# Side-chain changes in a minibinder against a DUF4254 domain-containing protein

The binder covers a mostly helical surface of a DUF4254 domain-containing protein from Mycobacteriaceae, where hydrophobic side chains lie among acidic ones and exposed backbone. All structures and effects on binding described here come from computation rather than experiment.

Target sequence: MHADPSAGDGSQEIAATRAALLRRAYEGEIIGCAMYGEMLDGNAYPETTALRLLYDIERITADALAPLITRYGVPVSDDDAAREGRRLAATLAGRPWKEMWMDVIRLADDYLTDFRLLVDVLDGEEAAVGRQVVAHEEALIAFAHHEIDEAGDALAPLEDYRRRYAVNPPSLSVN

Starting binder, 69 residues: NEEVIRSFREVVRGGDYTLEEIAAYYRAAKRMAKEHPGNPRIKRFYSDVQKVLARQVNRSFREYARRFR

Structure prediction before any mutation:
């Protein structure tokens, strides 16, 4: 009656899935940092306040993910991801700002599904990091819609994300 | 619980399902396994859902490298 226990359960599949989702999330943030950084450095768009804020929130989210990358031994390449981000910036350089955001929204919906699944395969405090990744993608989508529709305060969703998730320095009132 | 397991088998047999659909079954299976930790039918369902989910995530990743135009 005793079969090989590892042959019949899905725990190795879930561990691999968790690692793959963590890698996708983390390298996606590094791609974003490098992409927005390259756009800023190259003066690709006059919307520099937006680009700096987009860069900041990619960094914040990458920093939140980094401990999980280490804990689960997830194989990532910051250098390859950064190179891809710079390549994407070069690809986008000639496109009008609004048209770029129309394309980004299509990709963001696919990422949002994956990031919601990341929450499902994490537990406890780690799931809170997953929810932060989801909140980042939702803020990006909201910003992109405002840019496309030219309505409302487009930066507010990004500013709200940064305010909520920026790392605060330790309090000086404690030992 | 039997309705969820039967529904899953029908969806998988049909072959035309989304990552979102399988993620929903994963959440249900995880909850059912917590509620009934010794139930071998629920353990088997949870294991089956985990395997299908992993395959669907791998399919999604092949689309990740889609290029901007």
């Amino acid at each position: 009656m005793h079969a090989d226990p590892s042959a019949g359960d899905g725990s190795q599949e879930i561990a691999a899935t968790r690692a793959a989702l963590l890698r996708r999330a983390y390298e996606g943030e590094i791609i974003g940092c490098a992409m927005y950084g390259e756009m800023l450095d190259g003066n690709a768009y006059p919307e520099t306040t937006a680009l700096r804020l987009l860069y900041d929130i990619e960094r914040i989210t990458a920093d939140a993910l980094a401990p999980l990358i280490t804990r689960y031994g997830v194989p990532v390449s910051d250098d390859d991801a950064a190179r891809e981000g710079r390549r994407l910036a070069a690809t986008l350089a000639g496109r009008p700002w609004k048209e770029m955001w129309m394309d980004v929204i299509r990709l963001a919906d696919d990422y949002l599904t994956d990031f919601r699944l990341l929450v499902d395969v994490l537990d406890g405090e780690e799931a809170a990091v997953g929810r932060q990744v989801v909140a980042h993608e939702e803020a990006l989508i909201a910003f992109a819609h405002h840019e496309i529709d030219e309505a409302g305060d487009a930066l507010a969703p990004l500013e709200d994300y940064r305010r909520r998730y920026a790392v605060n320095p330790p309090s000086l009132s404690v030992n | 619980n039997e309705e969820v397991i039967r529904s899953f088998r029908e969806v998988v047999r049909g072959g035309d399902y989304t990552l979102e659909e399988i993620a929903a079954y994963y959440r249900a299976a995880k909850r059912m396994a917590k509620e009934h930790p010794g139930n071998p039918r629920i353990k088997r369902f949870y294991s089956d859902v985990q395997k299908v989910l992993a395959r669907q995530v791998n399919r999604s990743f092949r689309e990740y490298a889609r290029r901007f135009r």

Initially, the binder's second helix lies against target T113 to D123. Its third helix runs along target G8 to R24 and also touches target L117. Each candidate mutates the incumbent, the best design so far, and is compared with it.

## 1. K51R and R67D

K51R with R67D is predicted to weaken binding. Binder K51 packs against target G10 and E13, whereas arginine keeps E13 and hydrogen-bonds to the target A7 backbone. Binder position 67 goes from no stable contact to grazing target L88. Elsewhere, binder S47 loses its backbone bond to target G10 and binder Y64 leaves target R24, which may outweigh the gain.

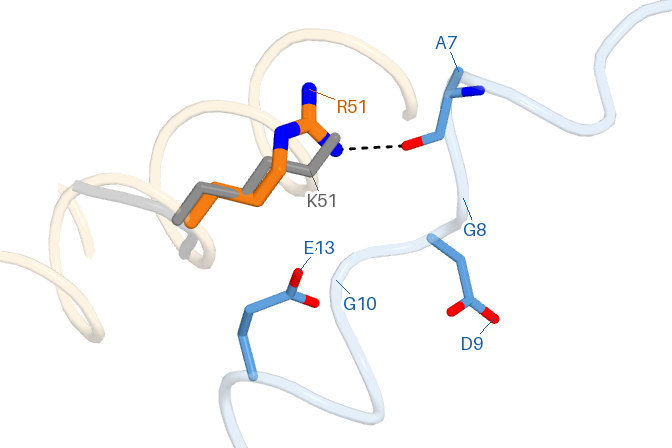
K51R near target A7, G10 and E13, with the old side chain gray, the new one orange and target residues blue. The close-ups each come from a single predicted structure, whose polar contacts are dashed; the discussion ignores those that don't recur across predictions.

## 2. K51S and R66Y

K51S with R66Y likely makes a looser binder. Serine hydrogen-bonds to target E13 but gives up lysine's packing and positive charge, a plausible cost. Binder position 66, previously free, now rests on target L88, and binder R67 pairs with target E137. However, binder Q50 loses its backbone bond to target G10, and binder F68 trades target L107 for M35.

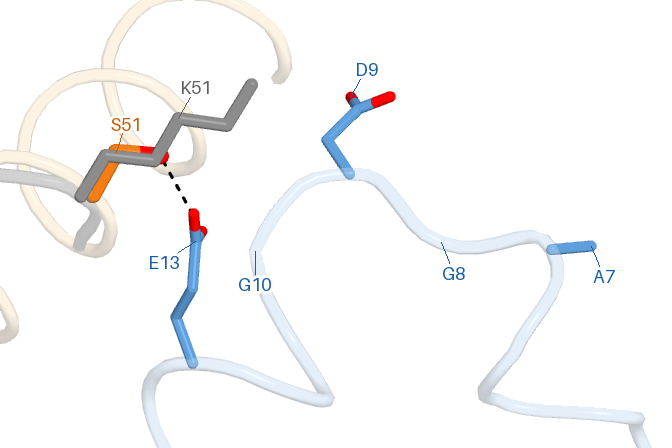
K51S beside target G10 and E13.

## 3. Q50M and K51S

Q50M with K51S produces much weaker predicted binding. Methionine preserves packing on target G10 and I14 but cannot replace glutamine's backbone hydrogen bond, and serine again only bonds to target E13. Binder S47 also loses its bond to target G10, and binder F61 leaves target L21, suggesting a broadly loosened third helix.

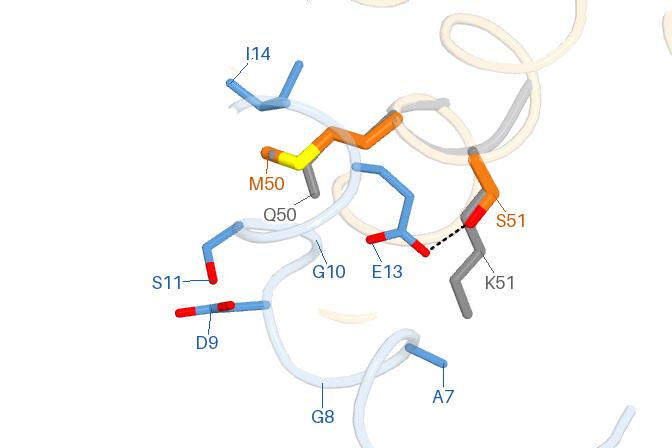
Q50M and K51S near target G10, E13 and I14.

## 4. A23K and R27Y

Predicted affinity is severely compromised by A23K with R27Y, and no reliable pose emerges. In the incumbent, binder A23 grazes target L117, while binder R27 packs and forms a salt bridge with target D120. Tyrosine cannot supply that charge, and lysine may crowd the leucine.

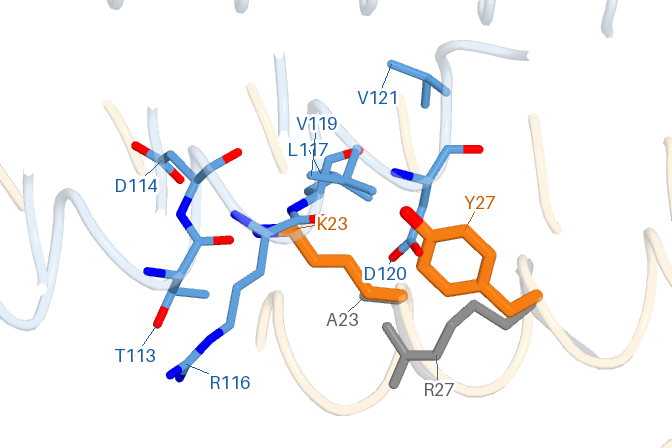
A23K and R27Y overlaid on the earlier design's pose, near target L117 and D120.

## 5. Y26V and F61S

With Y26V and F61S, modelled association is strongly disfavored, and the binder's placement becomes uncertain. Binder Y26 spans target I14, D120 and V121, and binder F61 covers target A20, L21 and R24. Shrinking both aromatics probably strips packing from both ends of the site.

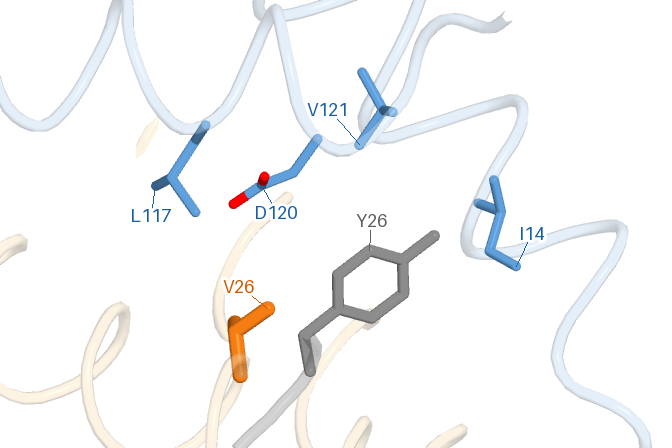
Y26V beside target I14, D120 and V121.

## 6. F61W and Y64R

The F61W and Y64R variant's predicted affinity increases. Tryptophan retains phenylalanine's packing and adds target D114, to which its ring NH can donate a hydrogen bond. Binder position 64 exchanges packing on target R24 for a salt bridge with target D114, plus packing and a backbone bond at target D110. These acidic partners apparently offset the like charge of nearby target R24. Binder K30 gains a backbone bond to target L122, while binder Q50 loses its bond to target G10. Both mutations are carried forward.

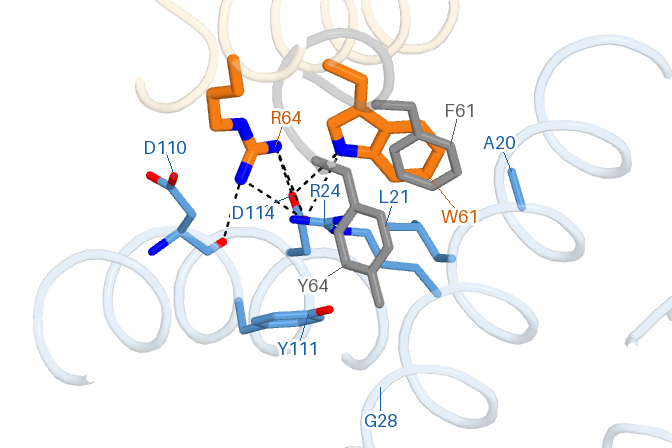
F61W and Y64R among target L21, R24, D110 and D114.

## 7. Y26V and R27N

Y26V with R27N is predicted to weaken binding sharply, leaving no dependable pose. Valine lacks the reach of the tyrosine that bridges target I14 and V121, and neutral asparagine cannot form arginine's salt bridge with target D120. Either loss could be responsible.

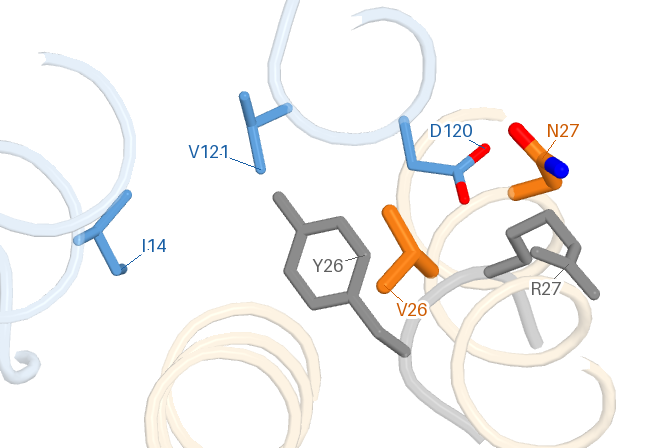
Y26V and R27N near target I14, D120 and V121.

## 8. L19W and R27H

L19W with R27H likely makes a far looser binder, whose position is unresolved. Binder L19 only brushes target T113 and L117, but that need not mean there is room for tryptophan. Histidine, short and mostly neutral, is probably a poor substitute for arginine opposite target D120.

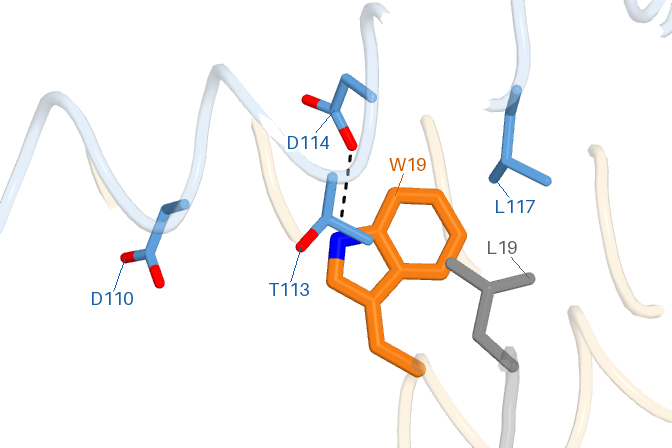
L19W beside target T113 and L117.

## 9. R27G and L53N

R27G with L53N yields much weaker computed binding and no trustworthy pose. Glycine removes the side chain paired with target D120 and may destabilize the helix. Asparagine puts a polar amide where binder L53 packs against hydrophobic target L117.

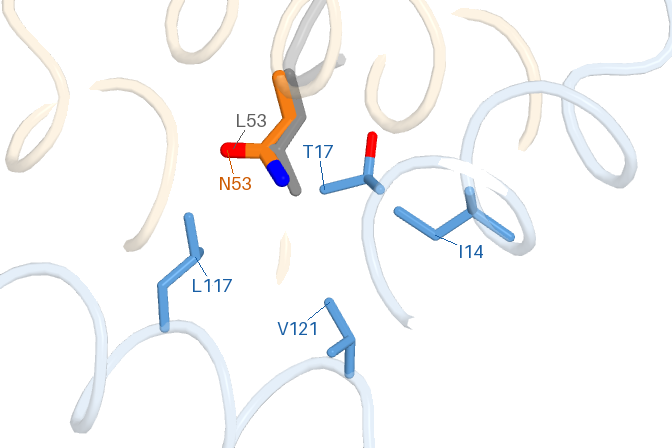
L53N overlaid on the earlier design's pose, near target T17 and L117.

## 10. Y26G and Q50V

Predicted affinity is heavily compromised by Y26G with Q50V, and the binder cannot be placed with confidence. Binder Y26 and Q50 both pack on target I14, with Q50 also covering target G10. Shortening them together probably leaves the isoleucine exposed.

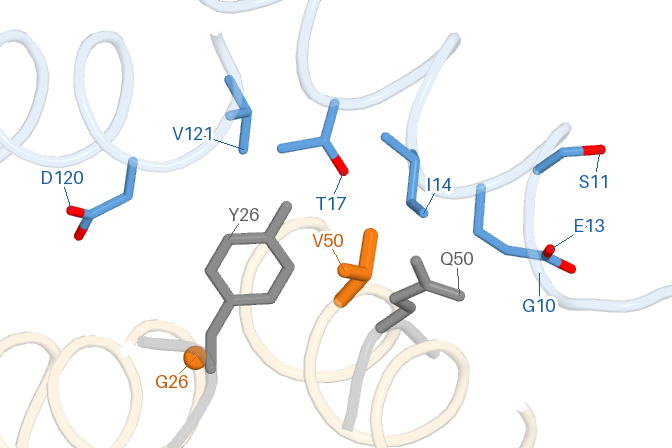
Y26G and Q50V around target G10, I14 and V121.

## 11. Y26R and K34Y

For Y26R with K34Y, modelled association is strongly disfavored. Arginine still touches target I14 and bonds to the target D120 backbone, but loses the ring's packing on target D120 and V121. Tyrosine at binder position 34 finds no lasting contact, forfeiting a salt bridge with target D123. Binder K30 and R64 also lose their backbone bonds. Length alone seems not to replace the ring, although the lost salt bridge may contribute.

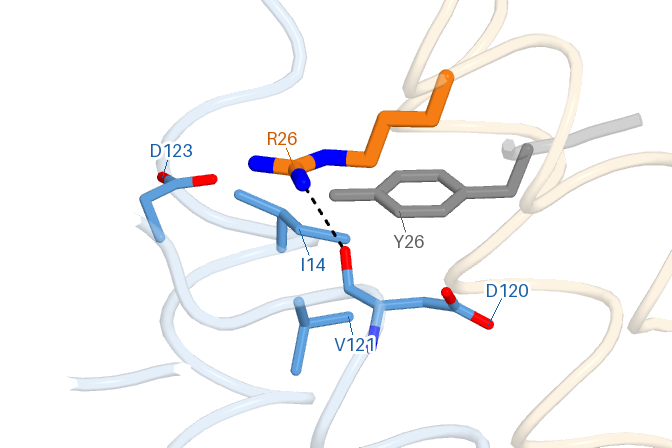
Y26R beside target I14, D120 and V121.

## 12. L19K and Y26Q

The L19K and Y26Q variant's predicted affinity falls steeply, and its pose is uncertain. Lysine introduces charge where leucine skims target T113 and L117, and glutamine offers no flat face for target I14 and V121. The result again suggests a need for binder Y26, without isolating it.

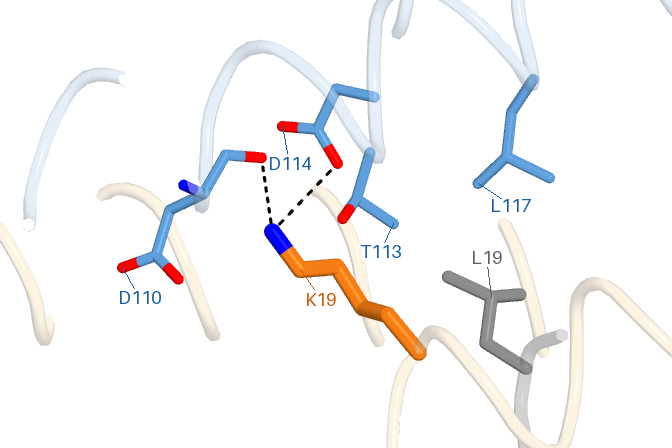
L19K near target T113 and L117.

## 13. A54H and N58F

A54H with N58F is predicted to strengthen binding. Histidine keeps alanine's packing on target E13 and adds hydrogen bonds to that residue's backbone and to target T17. Phenylalanine covers target A20, where asparagine made no stable contact. Binder V57 leaves target T17, but the larger side chains plausibly fill the interface better. Both mutations join the incumbent.

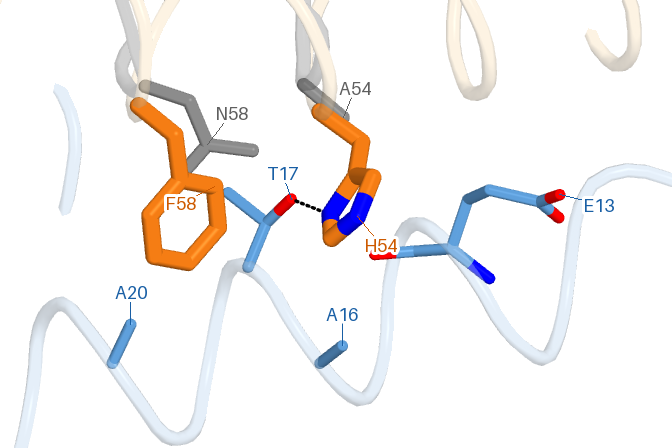
A54H and N58F along target E13, T17 and A20.

## 14. R67E and F68M

R67E with F68M likely makes the binder neither tighter nor looser. Glutamate abandons the incumbent's salt bridge with target D110, while methionine reaches target L107, which binder F68 no longer holds steadily. The effects may cancel, or both may be minor. The incumbent stays.

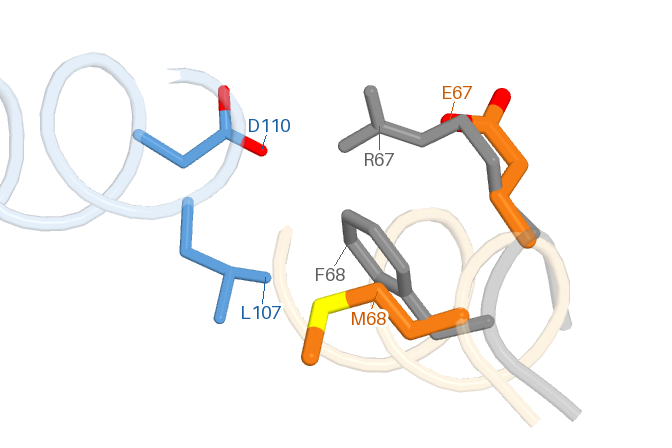
R67E and F68M near target L107 and D110.

## 15. D48L and K51E

D48L with K51E produces much weaker predicted binding. Binder position 48 has no persistent contact before or after. At binder position 51, glutamate loses lysine's backbone bond to target G8 and packing on target G10, and sets a negative charge against target E13. Repulsion is a likely, though not isolated, cause.

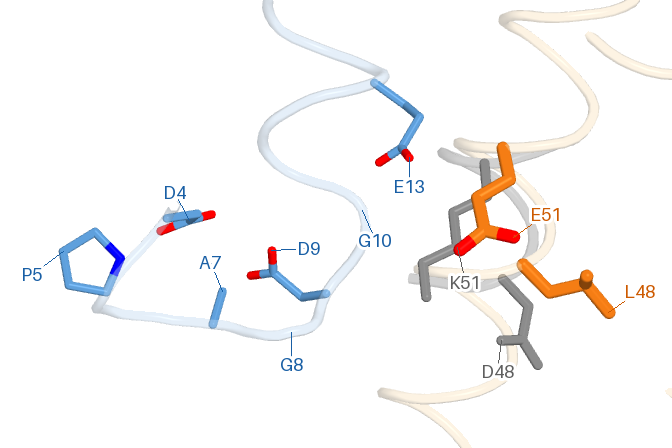
D48L and K51E near target G8, G10 and E13.

## 16. S47A and H54A

Predicted affinity is compromised by S47A with H54A. The alanines retain packing on target D9 and E13, respectively. However, serine's bond to the target G10 backbone disappears, as do histidine's bonds to target E13 and T17. Lost polar contacts, lost bulk or both could explain the decline.

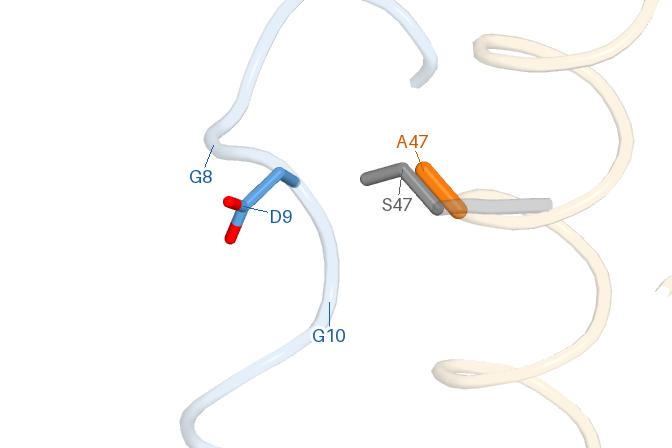
S47A beside target G8, D9 and G10.

## 17. V12A and R64N

With V12A and R64N, modelled association is disfavored. Binder position 12 stays clear of the target, though alanine could alter the binder's own packing. Asparagine loses arginine's packing on target D110 and salt bridge with target D114. Relieving the like charge near target R24 apparently does not compensate.

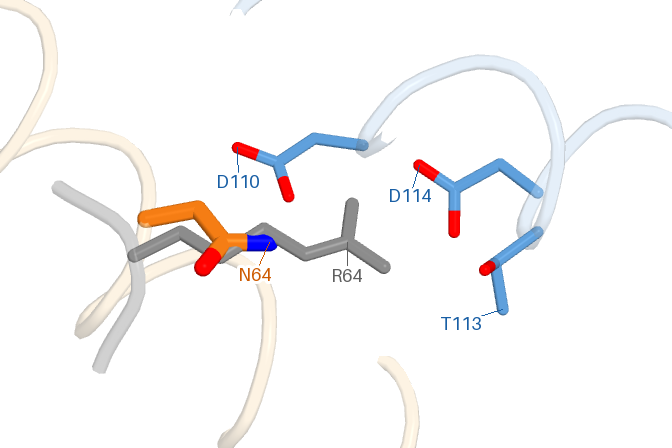
R64N near target D110 and D114.

## 18. E20R and H54L

The E20R and H54L variant's predicted affinity increases. Leucine gives up histidine's hydrogen bonds but packs across target E13, A16 and T17, suggesting that filling this space can serve in place of polar bonding. Binder position 20 still only grazes target T113, now also brushing target D109, whose charge may suit arginine better than glutamate. Binder L19 settles onto target T113, while binder K30 loses its bond to target L122. Both mutations are kept.

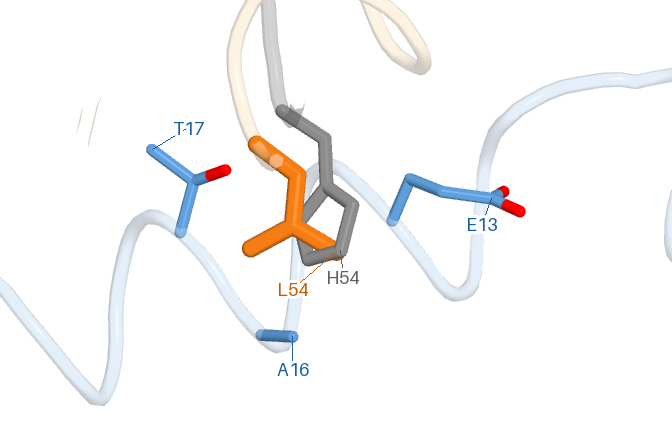
H54L against target E13, A16 and T17.

## What the target wants from a binder

The best design carries E20R, A54L, N58F, F61W and Y64R. It is predicted to bind far better than the starting binder, with a confidently modelled interface.

Final sequence: NEEVIRSFREVVRGGDYTLREIAAYYRAAKRMAKEHPGNPRIKRFYSDVQKVLLRQVFRSWRERARRFR

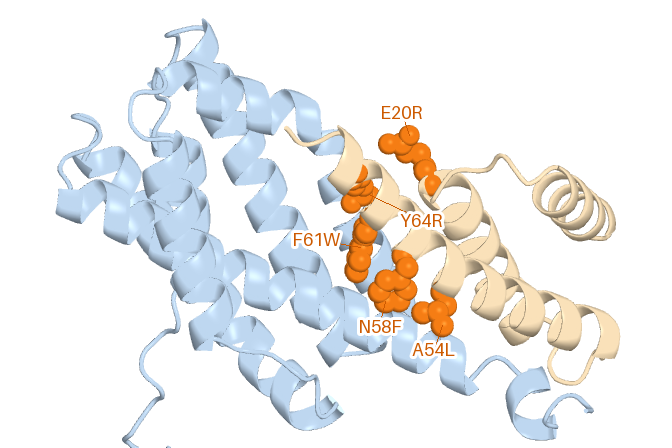
The final complex, with the target pale blue, the binder pale orange and side chains that differ from the start as orange spheres.

Because all mutations came in pairs, individual preferences remain inferences. On the binder's second helix, the predictions favor aromatic Y26 over target I14 and V121, and positive R27 against target D120. Every candidate replacing either fares far worse. Binder K30, never mutated, pairs with target D123.

On the third helix, they favor retaining binder S47, Q50 and K51 along target A7 to I14, and hydrophobic L53 on target L117. Binder L54 and F58 supply nonpolar bulk along target E13 to A20. Binder W61 combines broad packing with a hydrogen bond to target D114, and binder R64 offers a long, positive side chain to target D110 and D114.

The predictions argue against negative charge facing target E13, against neutralizing the binder's partners for target D114 and D120, and against small or polar replacements where aromatic and leucine side chains cover the target's hydrophobic surface.